# Side-chain changes in a nanobody designed against VirS

The target was the HTH-type transcriptional regulator VirS from Gammaproteobacteria.

Target sequence: MTHKARQVLCRLLPQGEPKREAVAQTLHLSQRTLQRRLQEEGTSFQALLDDTRRELAEQYLAQPSMTLLEIAYLLGFADPSNFFRAFRRWFDATPGEYRARLQQMSTVSDARTPECTTQTR

Starting nanobody, numbered sequentially along the chain: QVQLQESGGGLVQAGGSLRLSCAASGSISSFPALGWYRQAPGKEREFVAAINSAGIARYRDSVKGRFTISRDNAKNTVYLQMNSLKPEDTAVYYCAAEEERNGNPTVYWGQGTQVTVSS

Computed backbone of the complex, before any changes:
Amino acid sequence: MTHKARQVLCRLLPQGEPKREAVAQTLHLSQRTLQRRLQEEGTSFQALLDDTRRELAEQYLAQPSMTLLEIAYLLGFADPSNFFRAFRRWFDATPGEYRARLQQMSTVSDARTPECTTQTR
Amino acid sequence: QVQLQESGGGLVQAGGSLRLSCAASGSISSFPALGWYRQAPGKEREFVAAINSAGIARYRDSVKGRFTISRDNAKNTVYLQMNSLKPEDTAVYYCAAEEERNGNPTVYWGQGTQVTVSS
Repeated sequence: MTHKARQVLCRLLPQGEPKREAVAQTLHLSQRTLQRRLQEEGTSFQALLDDTRRELAEQYLAQPSMTLLEIAYLLGFADPSNFFRAFRRWFDATPGEYRARLQQMSTVSDARTPECTTQTR
Repeated sequence: QVQLQESGGGLVQAGGSLRLSCAASGSISSFPALGWYRQAPGKEREFVAAINSAGIARYRDSVKGRFTISRDNAKNTVYLQMNSLKPEDTAVYYCAAEEERNGNPTVYWGQGTQVTVSS
């Protein structure tokens, strides 16, 4: 269930913050059933949304031409300030510091495969 | 701090065009991004377009191909050319400027300009 719900989140994020109702409808489930199955797999809708946003942020920040305004949009944040707060919580760093880390990672290790397969490949 | 003032809004019939301008009180050449957002009554503010310092533009899908963002650093102005306007484009349009001071991102907002598209 978690993998299917993540795929739906990836598709819905650029259209605005995904609602539990919309994700459940796409999966042909009630909200209660979706929440129960995610709990059985050790997560929640909100935790999955937060993790999905963080992972995509890593990919987008690796592209120097992308602005924080655009990244906030692609992650479904209506207000860029909410993205800035989430960014600090996820990485405990500024965007500039994080981009410097990504450059160091690129010179040392292989590329990471993203979880959102339908949009990122 | 930088102050932003939008102009060029108004009433237009569906299929028509408007050009929004956003004048900045200071230099915009160092800003990583400039953008436009809009807010319809009873809805959240939503992204419309952004342009980076290299002139690369990005758009929300629903306006792509109809709207064009541009910047004129010599005039400290950002523009939104809106073509093929639809009633669903009716909103208050806000100019936005991304600034990073000591690596800390901040967004400055304009006052907004009303765009009304009638059928």

All structures and outcomes described here were computed from models of the binding interface, not measured.

## 1. Arginine in place of Gly35

With arginine in place of Gly35 in CDR1, the candidate ranked far lower than the starting design, which remained the baseline. The glycine had only grazed target Leu69, and with arginine the nanobody could not be placed reliably on VirS. There was probably too little room for a long, charged side chain.

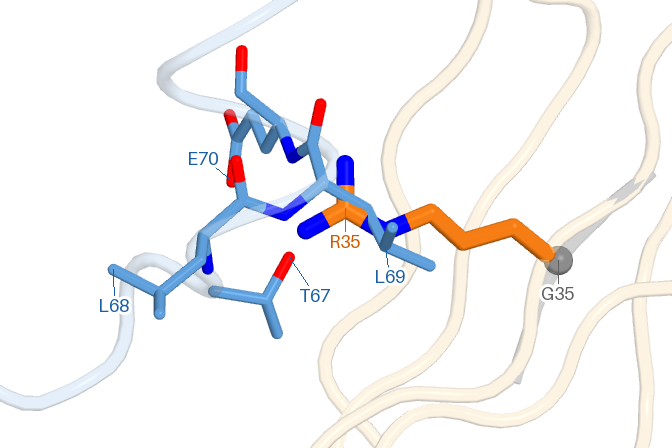
Arginine (orange) in place of Gly35 (gray), overlaid on the earlier pose, with target Thr67, Leu68, Leu69 and Glu70 in blue. These views use one predicted model apiece and draw its polar contacts as dashes; the description keeps to bonds found in a majority of the models.

## 2. Alanine in place of Val107

Alanine in place of Val107 in CDR3 was predicted to be deleterious and was not kept. Valine had rested against target Pro80 and Phe84, whereas alanine reached only the proline. Binder Ala50 also lost target Leu69, and binder Arg60 and Asp61 lost target Tyr73, suggesting that nonpolar bulk here helped seat the wider interface.

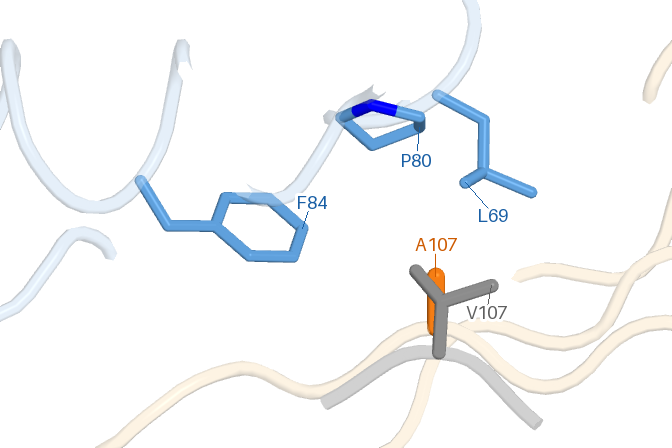
Alanine in place of Val107, with target Leu69, Pro80 and Phe84.

## 3. Tyrosine in place of Gly103

Tyrosine in place of Gly103 in CDR3 gave a candidate predicted to bind far better, and it became the baseline. Glycine had merely brushed target Thr94 and Pro95. Tyrosine made a backbone hydrogen bond to target Thr94 and lay against Gly96, Glu97 and Ala100 in the adjoining helix. Because the target's Gly96 has no side chain, it plausibly allowed a flat ring to approach that helix closely.

Elsewhere, binder Phe47 gained contact with target Leu69 and Glu70. Binder Glu98 lost its hydrogen bond to the backbone of target Leu68, and binder Pro105 left target Pro95, but the gains apparently outweighed these losses.

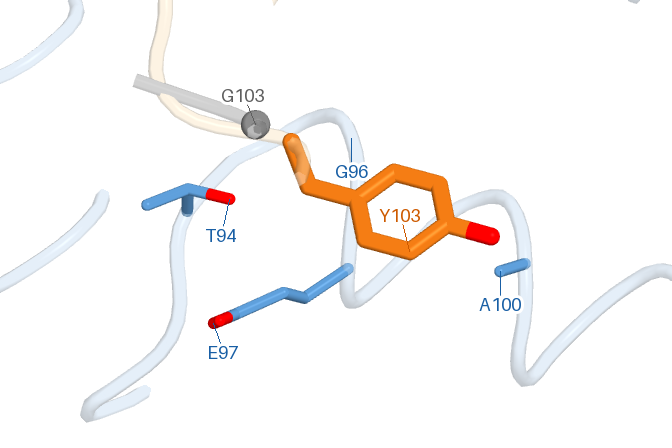
Tyrosine in place of Gly103, with target Thr94, Gly96, Glu97 and Ala100.

## 4. Alanine in place of Arg58

Alanine in place of Arg58 in CDR2 ranked higher and joined Tyr103 in the baseline. Arginine had formed a salt bridge with target Glu70; alanine still touched that residue but gave up the charge pair. A hydrogen bond from binder Asn104 to target Arg88, seen in the starting design, appeared again, while binder Pro105 lost target Leu68.

The contacts did not clearly explain the gain. Possibly the salt bridge had not repaid the cost of immobilizing and partly desolvating a flexible arginine.

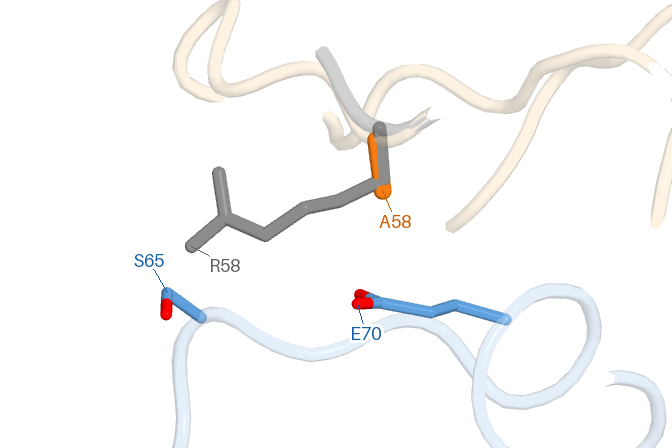
Alanine in place of Arg58, with target Ser65 and Glu70.

## 5. Methionine in place of Pro105

Predicted binding worsened with methionine in place of Pro105 in CDR3, so proline stayed. Methionine retained target Phe84 but exchanged Thr94 for Pro95. Nearby, binder Tyr103 lost its backbone hydrogen bond to target Thr94 and its packing against Gly96 and Ala100. Proline restricts the backbone, and it may have held the loop in a shape that presented the tyrosine to the helix.

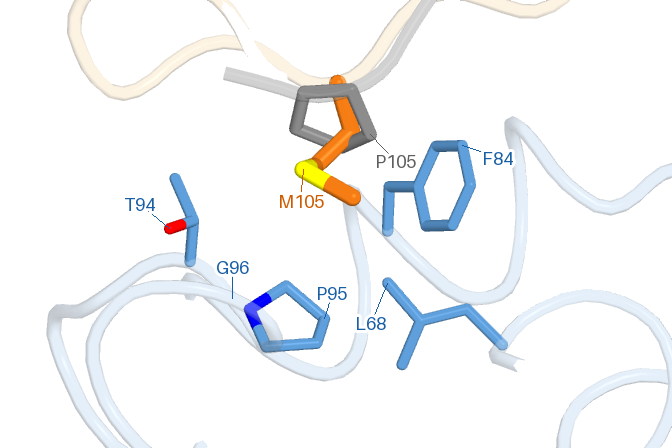
Methionine in place of Pro105, with target Phe84, Thr94, Pro95 and Gly96.

## 6. Valine in place of Tyr103

The candidate with valine in place of Tyr103 ranked lower and was set aside. Valine only skimmed target Arg88 and Thr94, preserving neither the backbone hydrogen bond nor the contacts along the target helix. Nonpolar character alone therefore seemed insufficient at this CDR3 position: a short, branched side chain lacks the reach and flat face of a ring.

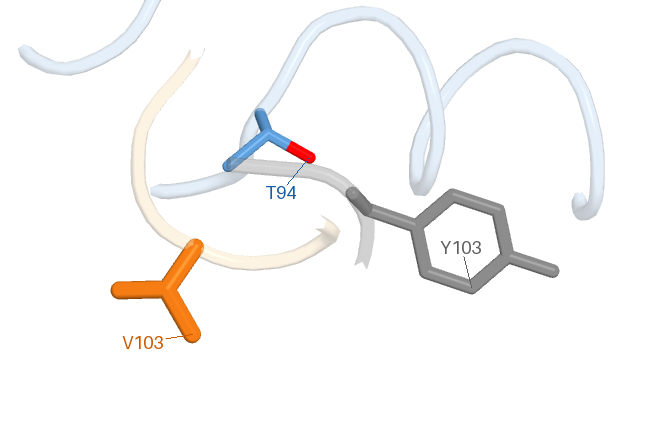
Valine in place of Tyr103, with target Thr94 and the earlier binder overlaid on the new pose.

## 7. Phenylalanine in place of Ile56

Phenylalanine in place of Ile56 in CDR2 was predicted to be neutral, and the baseline stood. Both side chains lay against Ser65 in a target loop. That small, polar residue presumably offered an aromatic ring little more useful surface than isoleucine already covered.

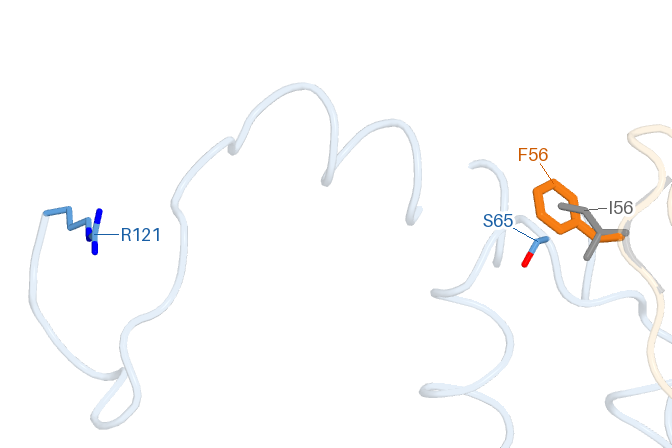
Phenylalanine in place of Ile56, with target Ser65 and Arg121.

## 8. Valine in place of Gly35

Valine in place of Gly35 was predicted to be strongly deleterious and was not adopted. It made fuller contact with target Leu69 than glycine had, and binder Glu44 reached target Ala78. However, binder Ala33 and Ala50 both lost that leucine, and binder Tyr37 lost target Pro80. The branched side chain appeared to prop the surfaces apart, gaining its own contact at the expense of its neighbors.

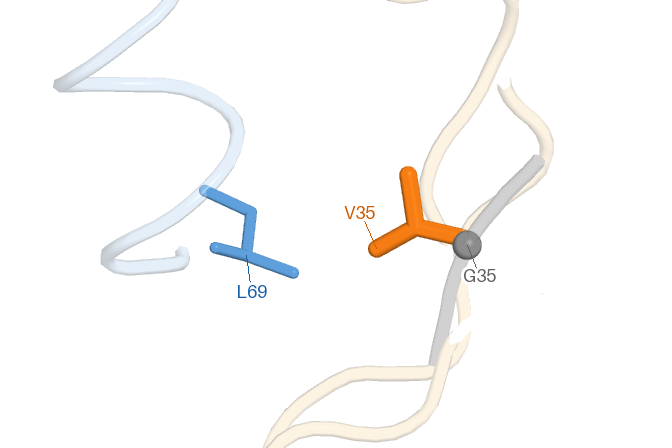
Valine in place of Gly35, with target Leu69.

## 9. Alanine in place of Gly35

With alanine in place of Gly35, the ranking hardly moved, and glycine was retained. Alanine likewise made only marginal contact with target Leu69, although binder Ala50 no longer rested on that residue. A methyl group seemed to fit where the larger valine had not, but it brought no advantage.

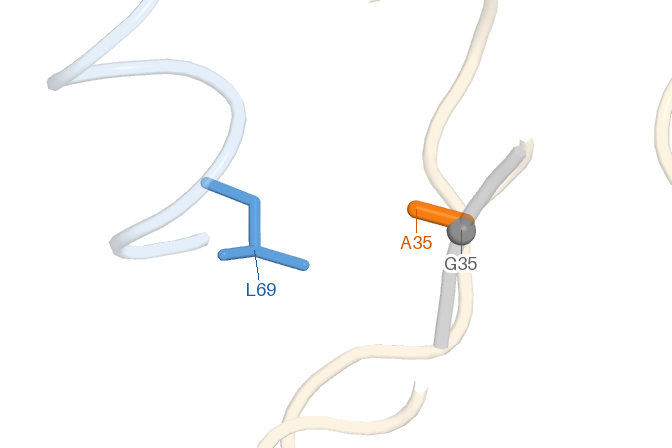
Alanine in place of Gly35, with target Leu69.

## 10. Glutamate in place of Asn104

Glutamate in place of Asn104 in CDR3 left predicted binding about the same and was not carried forward. The hydrogen bond to target Arg88 became a salt bridge. The added attraction may have been offset by the greater cost of stripping water from a charged group.

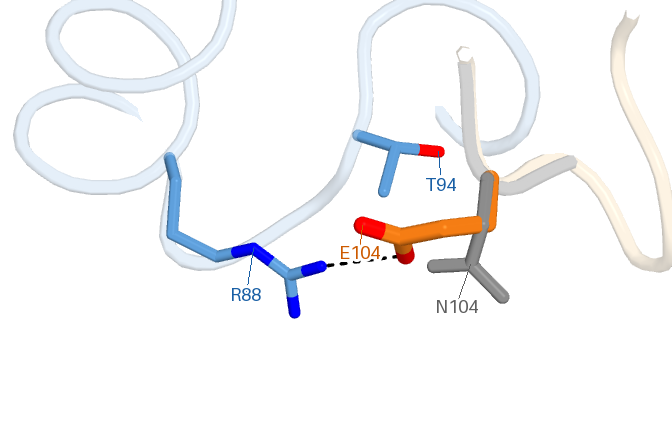
Glutamate in place of Asn104, with target Arg88 and Thr94.

## 11. Valine in place of Ile56

Valine in place of Ile56 ranked about level with the baseline, which kept its isoleucine. The shorter side chain lost target Ser65 and found no other consistent partner. Together with the phenylalanine result, this suggested that packing from position 56 contributed little.

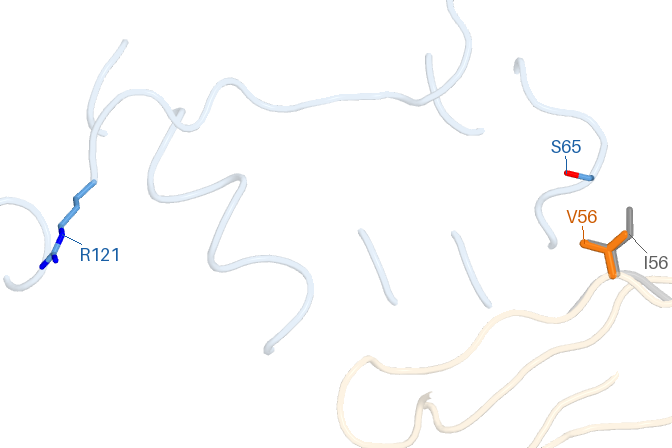
Valine in place of Ile56, with target Ser65 and Arg121.

## 12. Tyrosine in place of Val107

The predicted effect of tyrosine in place of Val107 was neutral, so valine remained. Tyrosine kept target Pro80 and touched Leu69 instead of Phe84. Meanwhile, binder Glu98, Asn104 and Pro105 lost their respective contacts with target Leu69, Arg88 and Thr94. Unlike alanine at this position, the ring supplied new packing, which may have balanced what was lost.

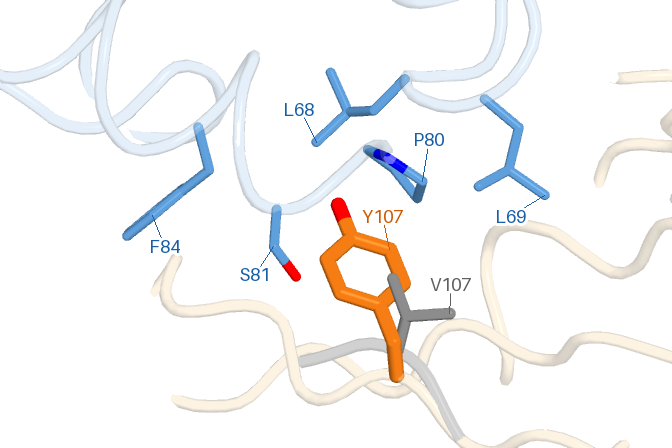
Tyrosine in place of Val107, with target Leu68, Leu69, Pro80, Ser81 and Phe84.

## 13. Valine in place of Ile51

Valine in place of Ile51 in CDR2 made no appreciable difference to the ranking, and the baseline was unchanged. Either residue had only a glancing contact with target Thr67, so shortening the side chain probably removed nothing on which the interface depended.

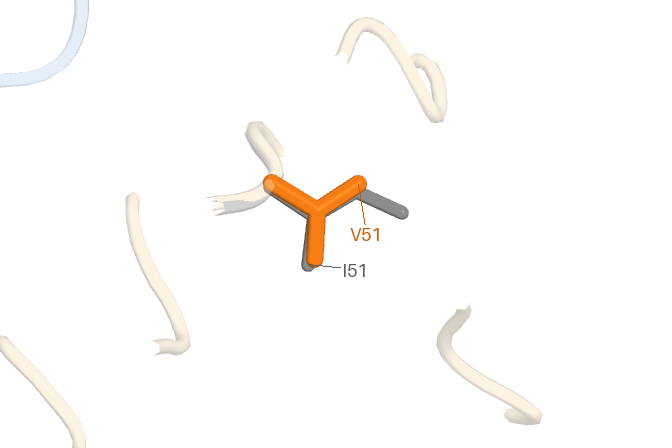
Valine in place of Ile51, with no target residue near enough to be shown.

## 14. Lysine in place of Ala50

A candidate with lysine in place of Ala50 in CDR2 was predicted to bind far worse and was dropped. Alanine had sat against target Leu69; with lysine, the modelled complex was too uncertain for contacts to be assigned. As with arginine at position 35, crowding and the burial of a charge beside the leucine were both plausible causes.

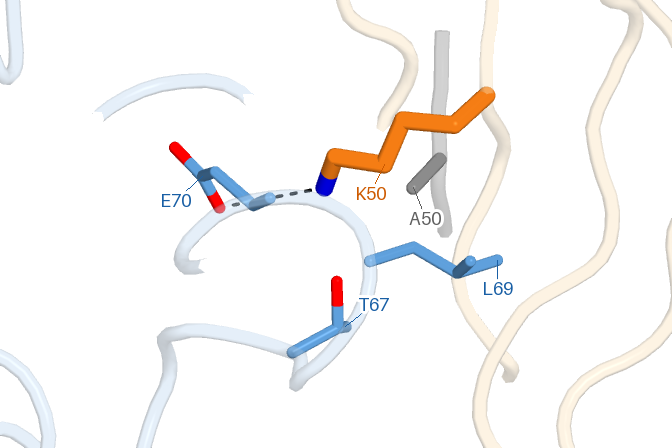
Lysine in place of Ala50, with target Thr67, Leu69 and Glu70.

## 15. Leucine in place of Ile51

Leucine in place of Ile51 was predicted to be neutral and was not taken up. Contact with target Thr67 remained faint. The similar standing of isoleucine, valine and leucine suggested that the exact shape of this aliphatic side chain mattered little to recognition.

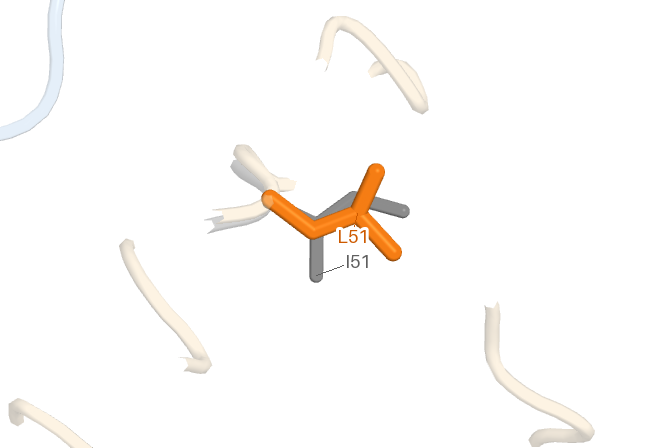
Leucine in place of Ile51, with no target residue close enough to appear.

## 16. Tryptophan in place of Ala33

Tryptophan in place of Ala33 in CDR1 ranked far lower, and alanine stayed. Where alanine had met target Thr67 and Leu69, the indole reached Leu68, Leu69 and Phe84, and binder Glu98 also gained target Phe84. Yet binder Asn52 lost its hydrogen bond to the backbone of target Ser65, while target Tyr73 lost both the packing of binder Arg60 and the backbone hydrogen bond from binder Asp61. The large ring seemed to have found nonpolar partners by shifting the nanobody off its other supports.

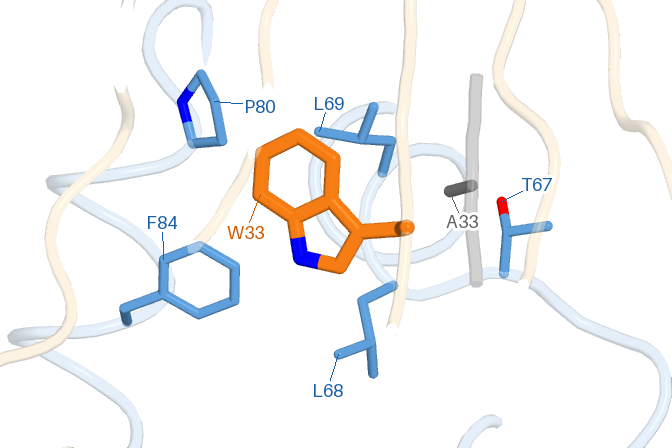
Tryptophan in place of Ala33, with target Thr67, Leu68, Leu69, Pro80 and Phe84.

## 17. Histidine in place of Pro32

With histidine in place of Pro32 in CDR1, the nanobody was predicted to bind about as well as before, and the baseline held. Both residues scarcely reached target Thr67. Binder Glu100 gained contact with target Leu68 as binder Asn104 lost its hydrogen bond to target Arg88, an exchange of apparently little net consequence.

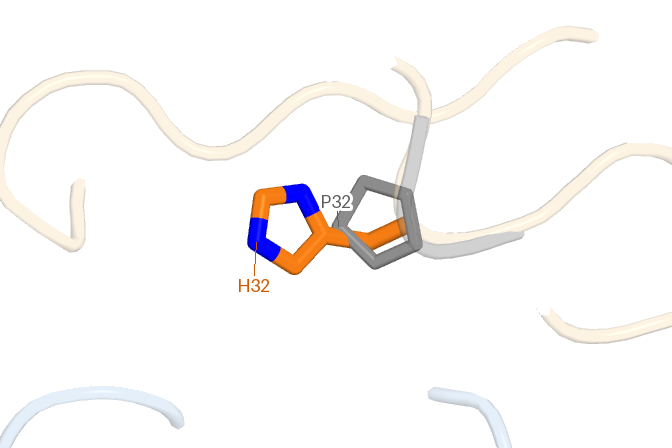
Histidine in place of Pro32, with no target residue near enough to be drawn.

## 18. Leucine in place of Gly35

Leucine in place of Gly35 ranked far below the baseline and was discarded. Glycine's light contact with target Leu69 gave way to a complex with no dependable arrangement. Since uncharged leucine and valine both shared arginine's outcome while alanine was tolerated, size was the likeliest constraint here.

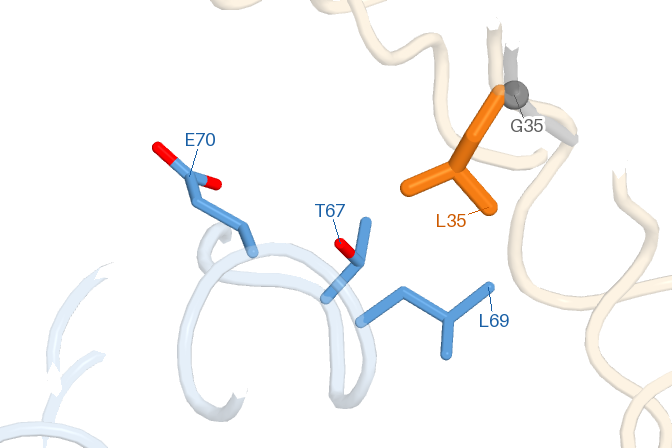
Leucine in place of Gly35, with target Thr67, Leu69 and Glu70.

## 19. Tryptophan in place of Glu100

Tryptophan in place of Glu100 in CDR3 was predicted to be highly deleterious, and glutamate was kept. Glutamate had lain at the fringe of target Leu68 and Gly96. Tryptophan settled against target Leu68 and Pro95, while binder Pro105 lost target Thr94. These contacts did not account for so large a decline, though the bulky ring may have strained the loop.

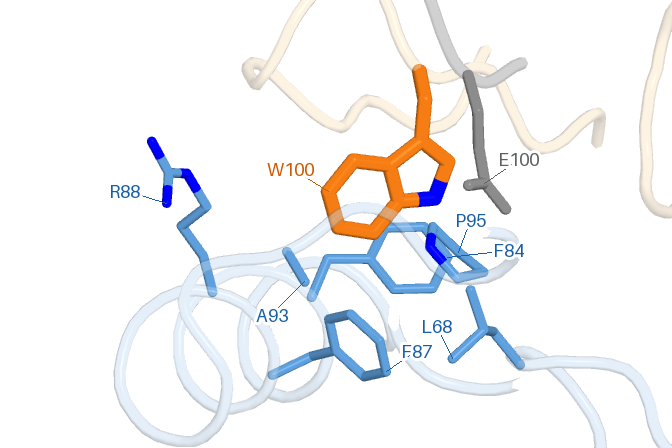
Tryptophan in place of Glu100, with target Leu68, Phe84, Arg88 and Pro95 and the earlier binder overlaid on the new pose.

## The resulting design

The best design overall was candidate 4, carrying tyrosine in place of Gly103 and alanine in place of Arg58. It ranked far higher than the starting nanobody, and its interface was predicted with confidence.

Its sequence: QVQLQESGGGLVQAGGSLRLSCAASGSISSFPALGWYRQAPGKEREFVAAINSAGIAAYRDSVKGRFTISRDNAKNTVYLQMNSLKPEDTAVYYCAAEEERNYNPTVYWGQGTQVTVSS

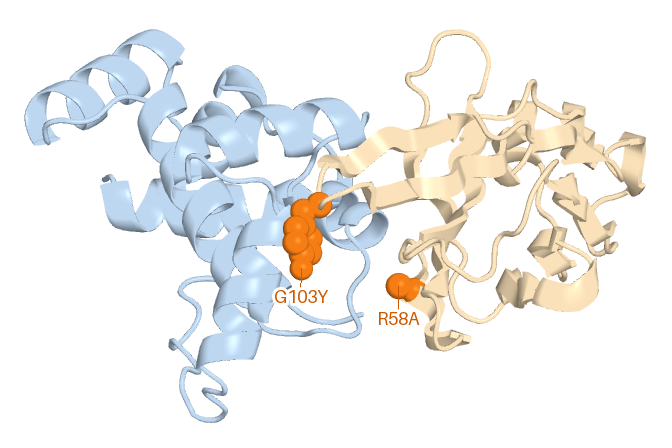
The whole complex, with VirS in pale blue, the nanobody in pale orange and its changed side chains, Ala58 and Tyr103, as orange spheres.

## What the predictions favored against VirS

Around target Leu69, the predictions favored small binder residues: alanine at 33 and 50, and glycine or alanine at 35. Larger side chains surrounded this apparent recess. Binder Phe47 covered target Leu69, Glu70 and Tyr73, binder Glu98 lay against target Leu68 and Leu69, and binder Tyr37, Val107 and Trp109 met target Pro80. Position 107 seemed to need some bulk, with valine and tyrosine serving about equally. Hydrogen bonds joined binder Asn52 to target Ser65 and binder Asp61 to target Tyr73, although neither binder position was varied.

In CDR3, the models favored tyrosine at 103 against the target helix bearing Gly96, Glu97 and Ala100, with proline at 105 probably holding it in position. Opposite target Glu70, alanine at 58 was preferred to arginine, and opposite target Arg88, asparagine at 104 did as well as glutamate, so neither salt bridge offered a predicted advantage. Binder positions 32, 51 and 56 tolerated the changes tried.

The changes to avoid, on these predictions, were side chains larger than alanine at 35, bulky or long charged residues at 33 and 50, tryptophan at 100, smaller residues at 103 or 107, and loss of the proline at 105. Added bulk was favored where it extended the interface while leaving the close fit around target Leu69 and the seating of CDR3 largely intact.